The target was an OsmC-like protein from Bacillales.

Target sequence: MKYTINKDSVTTDTTFGNLSVSTNEEEGYRPFQLFIASLAGCSGTLLRTILTKKRMDVAHMELEADYVRNPDRANRIEEIHFTALVKTGNTLTEKQAERISQLVLTNCGMIQSVISSIEITFKIQMVDE

Starting antibody Fv, with VH and VL each numbered sequentially: VH: QVQLQESGPGLVKPSETLSLTCTVSGFPVGGRFYHWVRQAPGKGLEWLGVIFTSGSPYYNTPFTSRLTISVDTSKNQFSLKLSSVTAADTAVYYCARRDRGSFDHWGQGTLVTVSS VL: EIVLTQSPDFQSVTPKEKVTITCRASQSITDKLHWYQQKPDQSPKLLIKHASTLHSGIPSRFSGSGSGTDFTLTINSLEAEDAATYYCQQSFNFSFTFGQGTKLEIK

Modelled complex:
């Protein structure tokens, strides 16, 4: 994949469209923002797949990321906590939700690519319709 | 240096609300995950819950109906409220900072006694 | 809930001996296990993180090992100041838990 380094951005063309990356929010997505988005997109997609296989009637899902950065080590991300809010007419027990959370963590390729350097946890919070 | 300091009343009457504050110094409270842990006299450590950088809390299951953890970034503090207390809630309460799953900084702890 | 069971509950030990404390998890927690020392009327003190990593400022006579379900804290050549209660704690899932504690006393 080829990236062009411009004065105020780093850009590439994807099959979905042009992607612009910049530390300036007016010129593109921040690198940090895209890093979190990659983990959220991978884990969120996997979560939907798992729930579909369990034939869950999911009305709405949201994924929130909480993170800790270390200013003394180039603002590296040290820890991320994901909360998946799942609004459904079906119910999961606490034990089932925990098992699904562990399946997401262990089978998300983007999470597993960084698991040795970033502490990552994933919680499913069920909400009644 | 990062320091955590618990404060609040040491005596609470049964059925009332236990209220504690942890003051964080040397680091912004919104930059890390912070926890409450308690220890009944002569007993082990019991995890109560966490406040995340977004201000969203998560509570240990037995406490979900009684516990509130919140943050005040302007005072660099986070707090605990435990409603409907009984003698079983008598304990030393610790605030703690999480570092990649472990607790690397603890307050000194404050004893709260629930008594008539 | 992930249950951590420590063994023994209590041990009376002689200085300079090697002491071993175990922590068993009710399911695999990978290396997400941490060890603490607590002396009377003091806050817990982090000793070992992620099963085997010595925390900064902790004497090298402390070491940790294990992964999965079985974990060990070892004190090589026990000193009098090591008399304390020791706890394991897991961070594998979102709901953290502690072991019941192991109290060490000096003979």
């Amino acid at each position: 994949m080829k990236y062009t380094i411009n004065k105020d951005s780093v850009t590439t063309d994807t099959t979905f469209g042009n992607l612009s990356v910049s530390t300036n929010e007016e010129e593109g997505y921040r690198p940090f923002q895209l890093f979190i988005a990659s983990l959220a997109g991978c884990s969120g997609t996997l979560l939907r797949t798992i729930l579909t296989k369990k034939r869950m009637d999911v009305a709405h899902m949201e994924l929130e990321a909480d993170y800790v950065r270390n200013p003394d080590r180039a603002n590296r991300i040290e820890e991320i906590h994901f909360t998946a809010l799942v609004k459904t007419g079906n119910t999961l027990t606490e034990k089932q939700a925990e098992r699904i959370s562990q399946l997401v963590l262990t089978n998300c390729g983007m999470i597993q690519s960084v698991i040795s350097s970033i502490e990552i946890t994933f919680k499913i919070q069920m909400v009644d319709e | 240096q990062v320091q955590l300091q618990e404060s609040g009343p040491g005596l609470v009457k049964p059925s009332e609300t236990l209220s504690l504050t942890c003051t964080v110094s040397g680091f912004p409270v919104g930059g890390r995950f912070y926890h409450w842990v308690r220890q009944a006299p002569g007993k082990g450590l019991e995890w109560l819950g966490v406040i995340f950088t977004s201000g969203s809390p998560y509570y240990n299951t037995p406490f979900t109906s009684r516990l509130t953890i919140s943050v005040d970034t302007s005072k660099n503090q986070f707090s605990l409220k435990l409603s409907s207390v009984t003698a079983a809630d008598t304990a030393v309460y610790y605030c703690a900072r999480r570092d990649r799953g472990s607790f690397d900084h603890w307050g000194q702890g404050t004893l709260v006694t629930v008594s008539s | 809930e992930i249950v951590l069971t420590q063994s023994p509950d209590f041990q009376s030990v002689t200085p300079k001996e090697k002491v071993t404390i175990t922590c068993r998890a009710s399911q695999s927690i990978t290396d997400k296990l941490h060890w603490y020392q607590q002396k009377p009327d003091q806050s817990p003190k982090l000793l070992i993180k992620h099963a085997s990593t010595l925390h900064s400022g902790i004497p090298s006579r402390f070491s940790g090992s294990g992964s999965g379900t079985d974990f060990t804290l070892t004190i090589n050549s026990l000193e009098a100041e090591d008399a304390a209660t020791y706890y394991c704690q897991q961070s594998f899932n979102f709901s953290f838990t502690f072991g019941q504690g192991t109290k060490l006393e000096i003979k």

All structures and outcomes described here were computed, so each change in binding is a prediction and not a measurement.

## Candidate 1: VL N93L

VL Asn93, in CDR-L3, lay against Glu98 on a target helix and hydrogen-bonded to it. With leucine in its place, predicted affinity was higher, and the candidate became the running best.

Leu93 gave up the hydrogen bond but stayed against Glu98. New contacts appeared nearby: the backbone of VL Glu1 bonded to target Glu98, VL Gln27 bonded to target Gln102, and VL Phe94 reached target Ser101. The gain probably came from a better fit of VL as a whole along the helix.

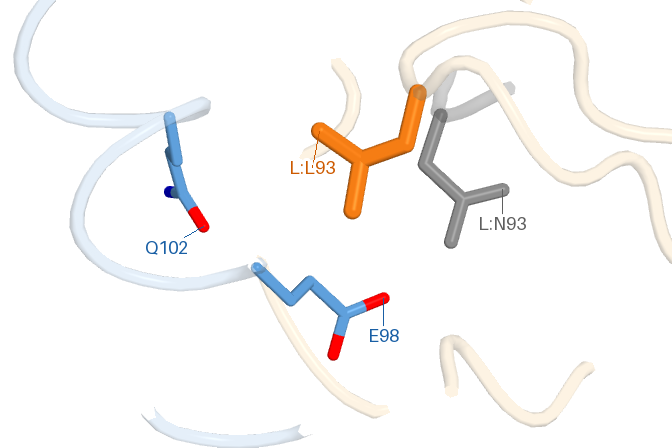
VL N93L beside target Glu98 and Gln102, with the old side chain in gray, the new one in orange and target residues in blue. Here and below, any dashes link polar atoms that lie close in one sampled model; the text counts only contacts that most of the models share.

## Candidate 2: VH G101H

Histidine replaced VH Gly101, a CDR-H3 residue that only grazed target Glu79 and Glu119. The candidate ranked far worse than the running best and was set aside.

No reliable bound structure emerged. Glycine takes up minimal room and allows backbone angles that other residues resist, so a ring here may have crowded the interface or bent the loop.

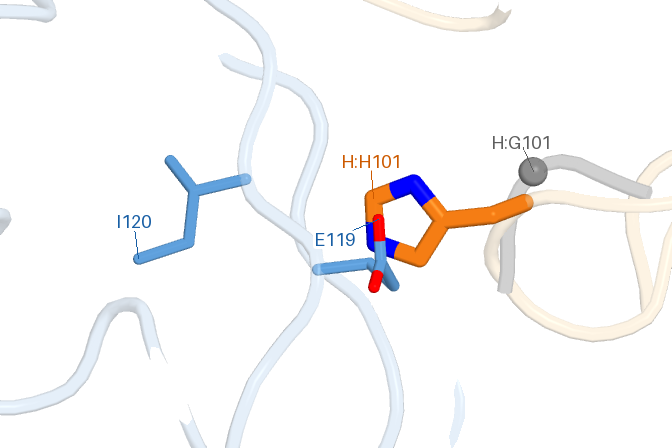
VH G101H overlaid on the earlier design's pose, with target Glu119 and Ile120.

## Candidate 3: VL K32R and F94Y

Two mutations were made together. VL Lys32, in CDR-L1, rested on target Glu119 and formed a salt bridge with it, while VL Phe94, in CDR-L3, touched target Glu98, Ser101 and Lys123. The pair ranked better than the running best, and both were carried forward.

Arg32 kept the interactions with Glu119 and added a hydrogen bond to the backbone of target Ile115, as suits a guanidinium group able to donate in several directions. Tyr94 lay against target Phe122 and Lys123. Either the added bond or the altered ring packing could have helped, since neither mutation was tried alone.

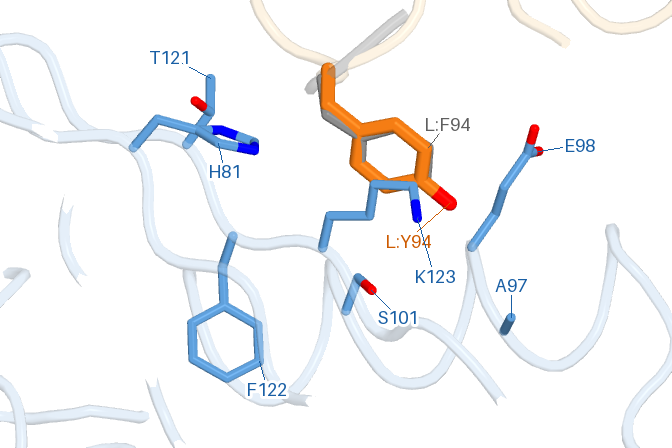
VL F94Y among target residues including Glu98, Ser101, Phe122 and Lys123.

## Candidate 4: VH F52P

The ring of VH Phe52, in CDR-H2, sat against Asp66 and His81 on the target's strands. Exchanging it for proline made predicted affinity much lower, and the running best stood.

The complex could not be modelled with confidence. Loss of the ring's broad packing surface was a likely cause, and proline's constrained backbone may have added strain.

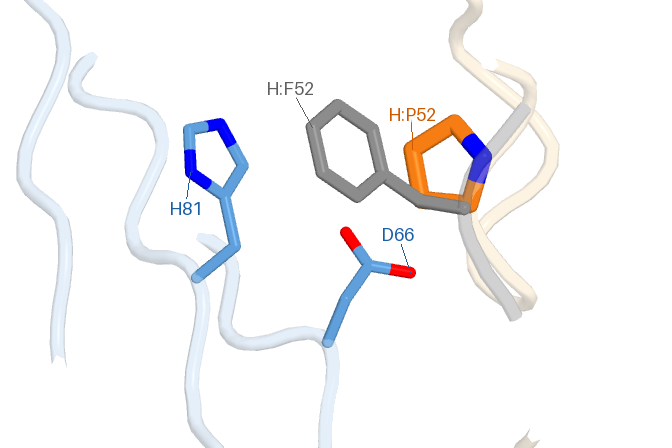
VH F52P superimposed on the earlier design's pose, near target Asp66 and His81.

## Candidate 5: VL I29V

VL Ile29, in CDR-L1, had no consistent contact with the target and was shortened to valine. The ranking was essentially unchanged, and the running best kept isoleucine.

Val29 made no lasting contact either. Both side chains are hydrophobic and β-branched, so they presumably supported the loop in much the same way.

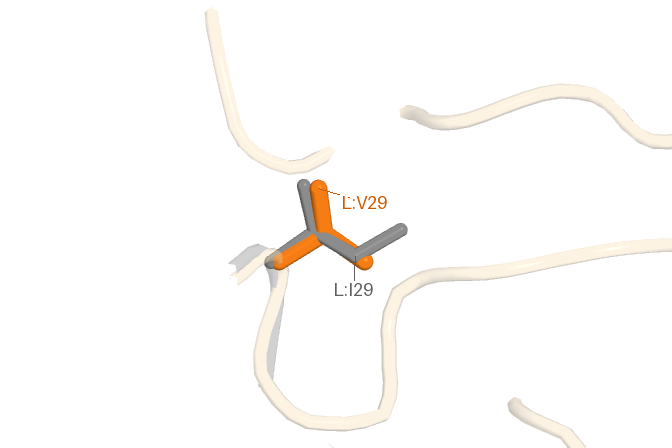
VL I29V, with no target residue near enough to be drawn.

## Candidate 6: VH S54R

VH Ser54, in CDR-H2, hydrogen-bonded to target Asp66 through both its backbone and its side chain. Arginine at this position ranked far worse than the running best and was not retained.

Despite its complementary charge, Arg54 formed no salt bridge and merely brushed target Asp66 and Tyr67. In CDR-H3, VH Arg98 lost its packing against target Glu79, as did VH Arg100 against target Glu119. The bulky charged group seemed to fit poorly, pulling the backbone from Asp66 and unsettling contacts farther away.

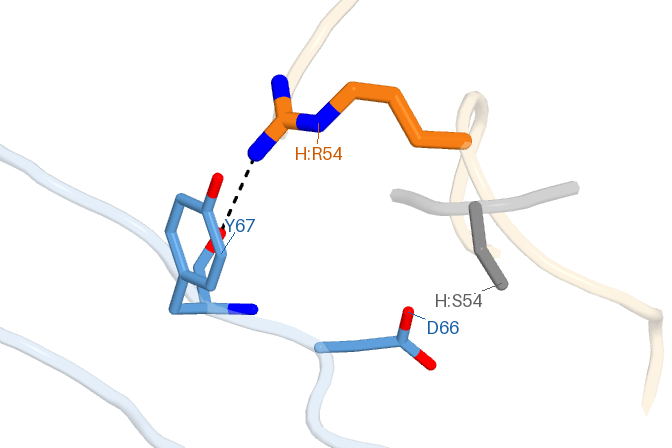
VH S54R with target Asp66 and Tyr67.

## Candidate 7: VH F33N and R100Y

This candidate altered two loops. VH Phe33, in CDR-H1, spanned target Asp66, Tyr67, Val68, Glu79 and His81. VH Arg100, in CDR-H3, formed a salt bridge with target Glu78, lay against Glu78 and Glu119, and hydrogen-bonded to the backbones of Glu78 and Ser117. Its own backbone bonded to target Glu79, and its positive charge sat near that of target Arg76. With asparagine and tyrosine substituted, predicted affinity fell far below that of the running best, and both mutations were dropped.

The prediction gave no dependable placement of the antibody. A wide aromatic contact and a charged network had been removed at once, so their shares in the loss could not be separated.

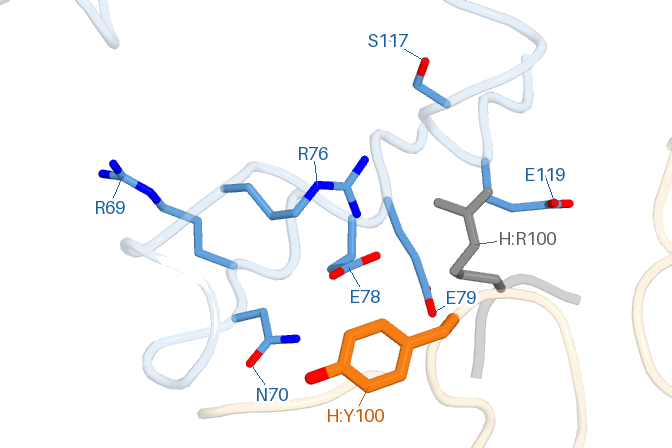
VH R100Y with target residues including Arg76, Glu78, Glu79, Ser117 and Glu119.

## Candidate 8: VH R100F

Here VH Arg100 alone, with its links to target Glu78, Glu79, Ser117 and Glu119, was changed to phenylalanine. The result ranked far worse, leaving the running best in place.

The binding mode became uncertain. A phenyl ring avoids any repulsion from target Arg76, but it can neither pair with a carboxylate nor donate hydrogen bonds to a backbone. In this largely acidic patch, those abilities apparently mattered more.

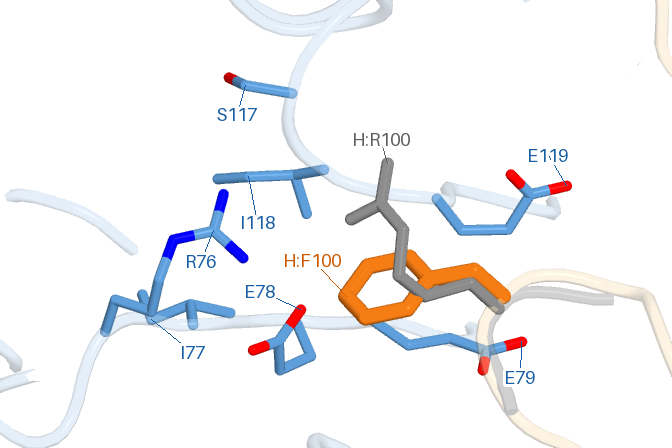
VH R100F placed on the earlier design's pose, with target residues including Arg76, Glu78, Ser117 and Glu119.

## Candidate 9: VH F52N

Asparagine replaced VH Phe52, the ring resting on target Asp66 and His81. Predicted affinity was much lower than for the running best, so phenylalanine stayed.

No trustworthy set of contacts was obtained. Asparagine lacks proline's backbone restriction yet fared similarly, which pointed to the missing ring as the shared cause. A small polar amide was probably a poor substitute for a flat surface against histidine.

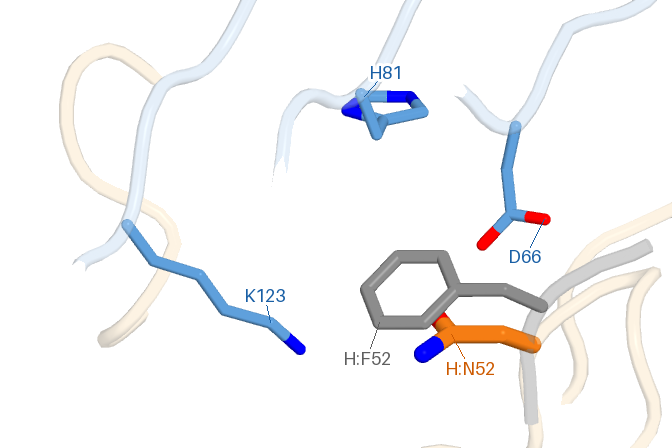
VH F52N with target Asp66, His81 and Lys123.

## Candidate 10: VH R100G and G101E

VH Arg100, the salt-bridge partner of target Glu78, became glycine, while VH Gly101, lightly touching target Glu79 and Glu119, became glutamate. This combination ranked far worse than the running best and was discarded.

The model did not settle on a credible complex. The mutations removed a positive charge and added a negative one near the target's glutamates, making repulsion plausible. Crowding at position 101 or loss of arginine's hydrogen bonds could also have contributed.

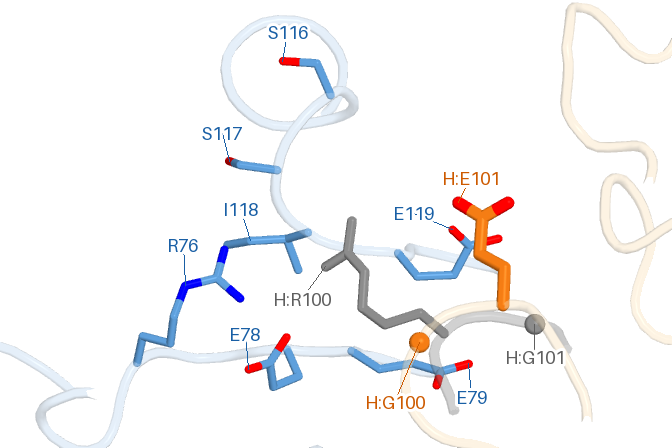
VH R100G and G101E overlaid on the earlier design's pose, with target residues including Glu78, Glu79 and Glu119.

## Candidate 11: VH S54M

VH Ser54, with its backbone and hydroxyl bonds to target Asp66, was mutated to methionine. Predicted affinity hardly moved, and the running best retained serine.

Met54 preserved the backbone hydrogen bond and laid its side chain against Asp66. The hydroxyl thus appeared replaceable, and length alone was unlikely to explain the arginine result. Unlike arginine, the flexible, neutral methionine left the backbone bond intact, which may have been the deciding difference.

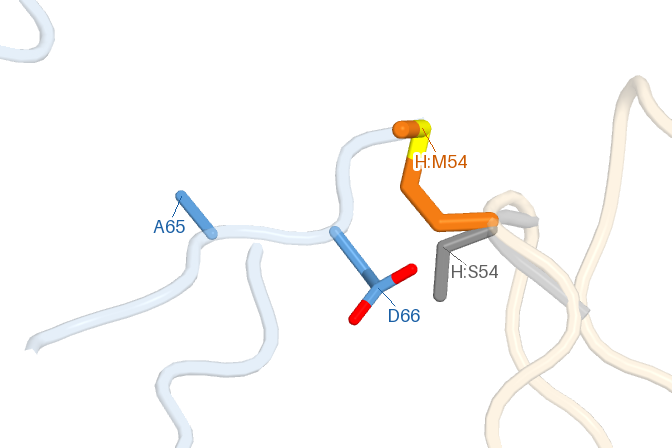
VH S54M next to target Ala65 and Asp66.

## Candidate 12: VH Y58H and VL L93F

VH Tyr58, in CDR-H2, leaned on target Lys123, and VL Leu93 by this stage touched both target Glu98 and Gln102. With histidine and phenylalanine in their respective places, the candidate ranked about level with the running best, and neither mutation was adopted.

His58 stayed against Lys123 and hydrogen-bonded to it, while Phe93 touched the same residues as leucine had. VL His50 gained packing against target Glu119, but VL Glu1 lost its bond to target Glu98 and VL Phe92 its packing against target Gln102. Gains and losses may have cancelled, or each mutation may have mattered little.

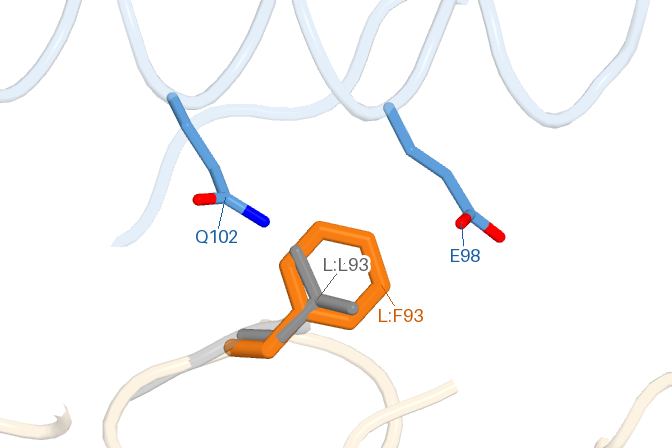
VL L93F beside target Glu98 and Gln102.

## Candidate 13: VL S91N

VL Ser91, in CDR-L3, hydrogen-bonded to target Glu119. Changing it to asparagine lowered predicted affinity, and the running best was kept.

Asn91 still bonded to Glu119, but the backbone bond from VL Glu1 to target Glu98 disappeared. The larger amide may have nudged VL, although the contacts did not clearly explain the decline.

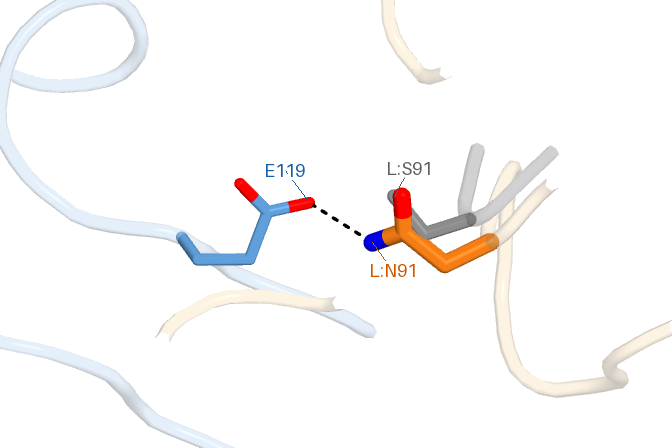
VL S91N with target Glu119.

## Candidate 14: VH R100N

The long side chain of VH Arg100, which reached target Glu78, Ser117 and Glu119, was exchanged for asparagine. The candidate ranked far worse than the running best and went no further.

Asn100 kept only a glancing contact with Glu119, and the antibody shifted on the target. VH Arg98 lost its packing against target Glu79, and VL Tyr94 came away from target Phe122 and Lys123. Taken with the other replacements, this suggested that the position needed arginine's combination of reach, charge and hydrogen-bond donors.

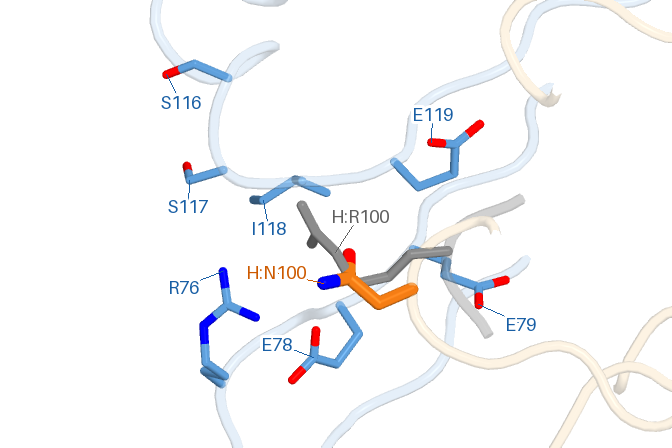
VH R100N among target residues including Glu78, Glu79, Ser117 and Glu119.

## Candidate 15: VH Y58T

Threonine replaced VH Tyr58, whose ring lay against target Lys123. Predicted affinity was higher, and this candidate took over as the running best.

Thr58 still touched Lys123, while VL Tyr94 traded its contact with target Phe122 for one with Ser101. Since both antibody residues met Lys123, removing the ring may have given Tyr94 room to settle toward the helix. The contacts offered only modest support for that explanation.

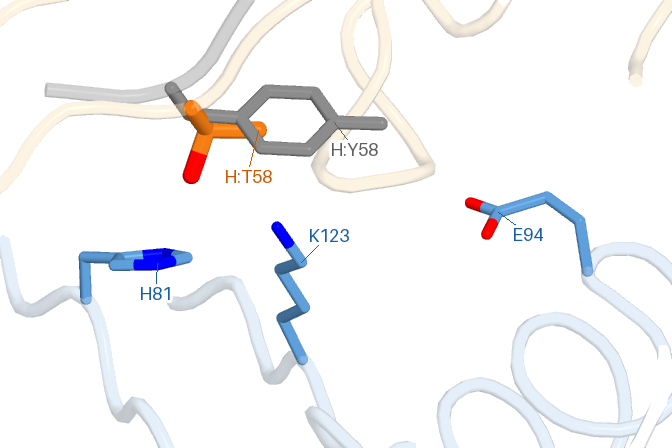
VH Y58T with target His81, Glu94 and Lys123.

## The resulting design

Candidate 15 was the best overall. It carried VH Y58T together with VL K32R, N93L and F94Y, ranked far better than the starting design, and had a confidently predicted interface.

Final sequence: VH: QVQLQESGPGLVKPSETLSLTCTVSGFPVGGRFYHWVRQAPGKGLEWLGVIFTSGSPTYNTPFTSRLTISVDTSKNQFSLKLSSVTAADTAVYYCARRDRGSFDHWGQGTLVTVSS VL: EIVLTQSPDFQSVTPKEKVTITCRASQSITDRLHWYQQKPDQSPKLLIKHASTLHSGIPSRFSGSGSGTDFTLTINSLEAEDAATYYCQQSFLYSFTFGQGTKLEIK

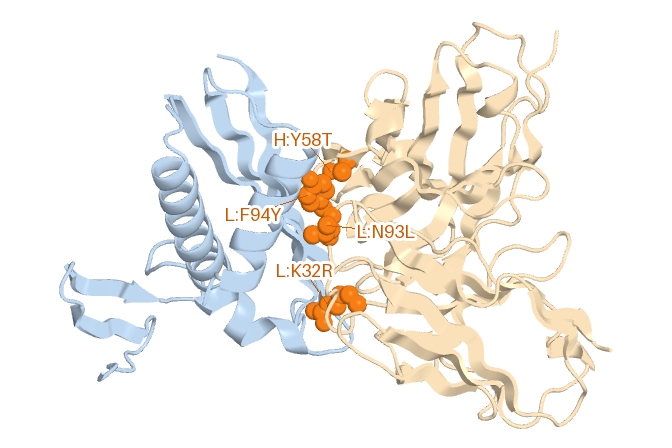
The whole final complex, with the target in pale blue, the antibody in pale orange and side chains that differ from the start as orange spheres.

## What the target asked of a binder

The predictions favored positive side chains facing the target's Glu78, Glu79 and Glu119, supplied respectively by VH Arg100, VH Arg98 and VL Arg32. The evidence was strongest for Arg100, as every candidate lacking it ranked far worse. Over target Asp66 and His81, they favored an aromatic ring at VH 52 and probably at VH 33, although the latter was never changed alone.

Gains in predicted affinity came from the positions around this core: leucine at VL 93 against the helix, compact threonine at VH 58 beside target Lys123, and arginine at VL 32 introduced jointly with tyrosine at VL 94. VH 54 accepted serine or methionine, both neutral residues that kept the backbone bond to target Asp66.

The predictions disfavored replacing VH Arg100, removing the ring of VH Phe52, and enlarging VH Gly101 or VL Ser91. They also disfavored arginine at VH 54, where a nearby opposite charge was not enough to produce a salt bridge.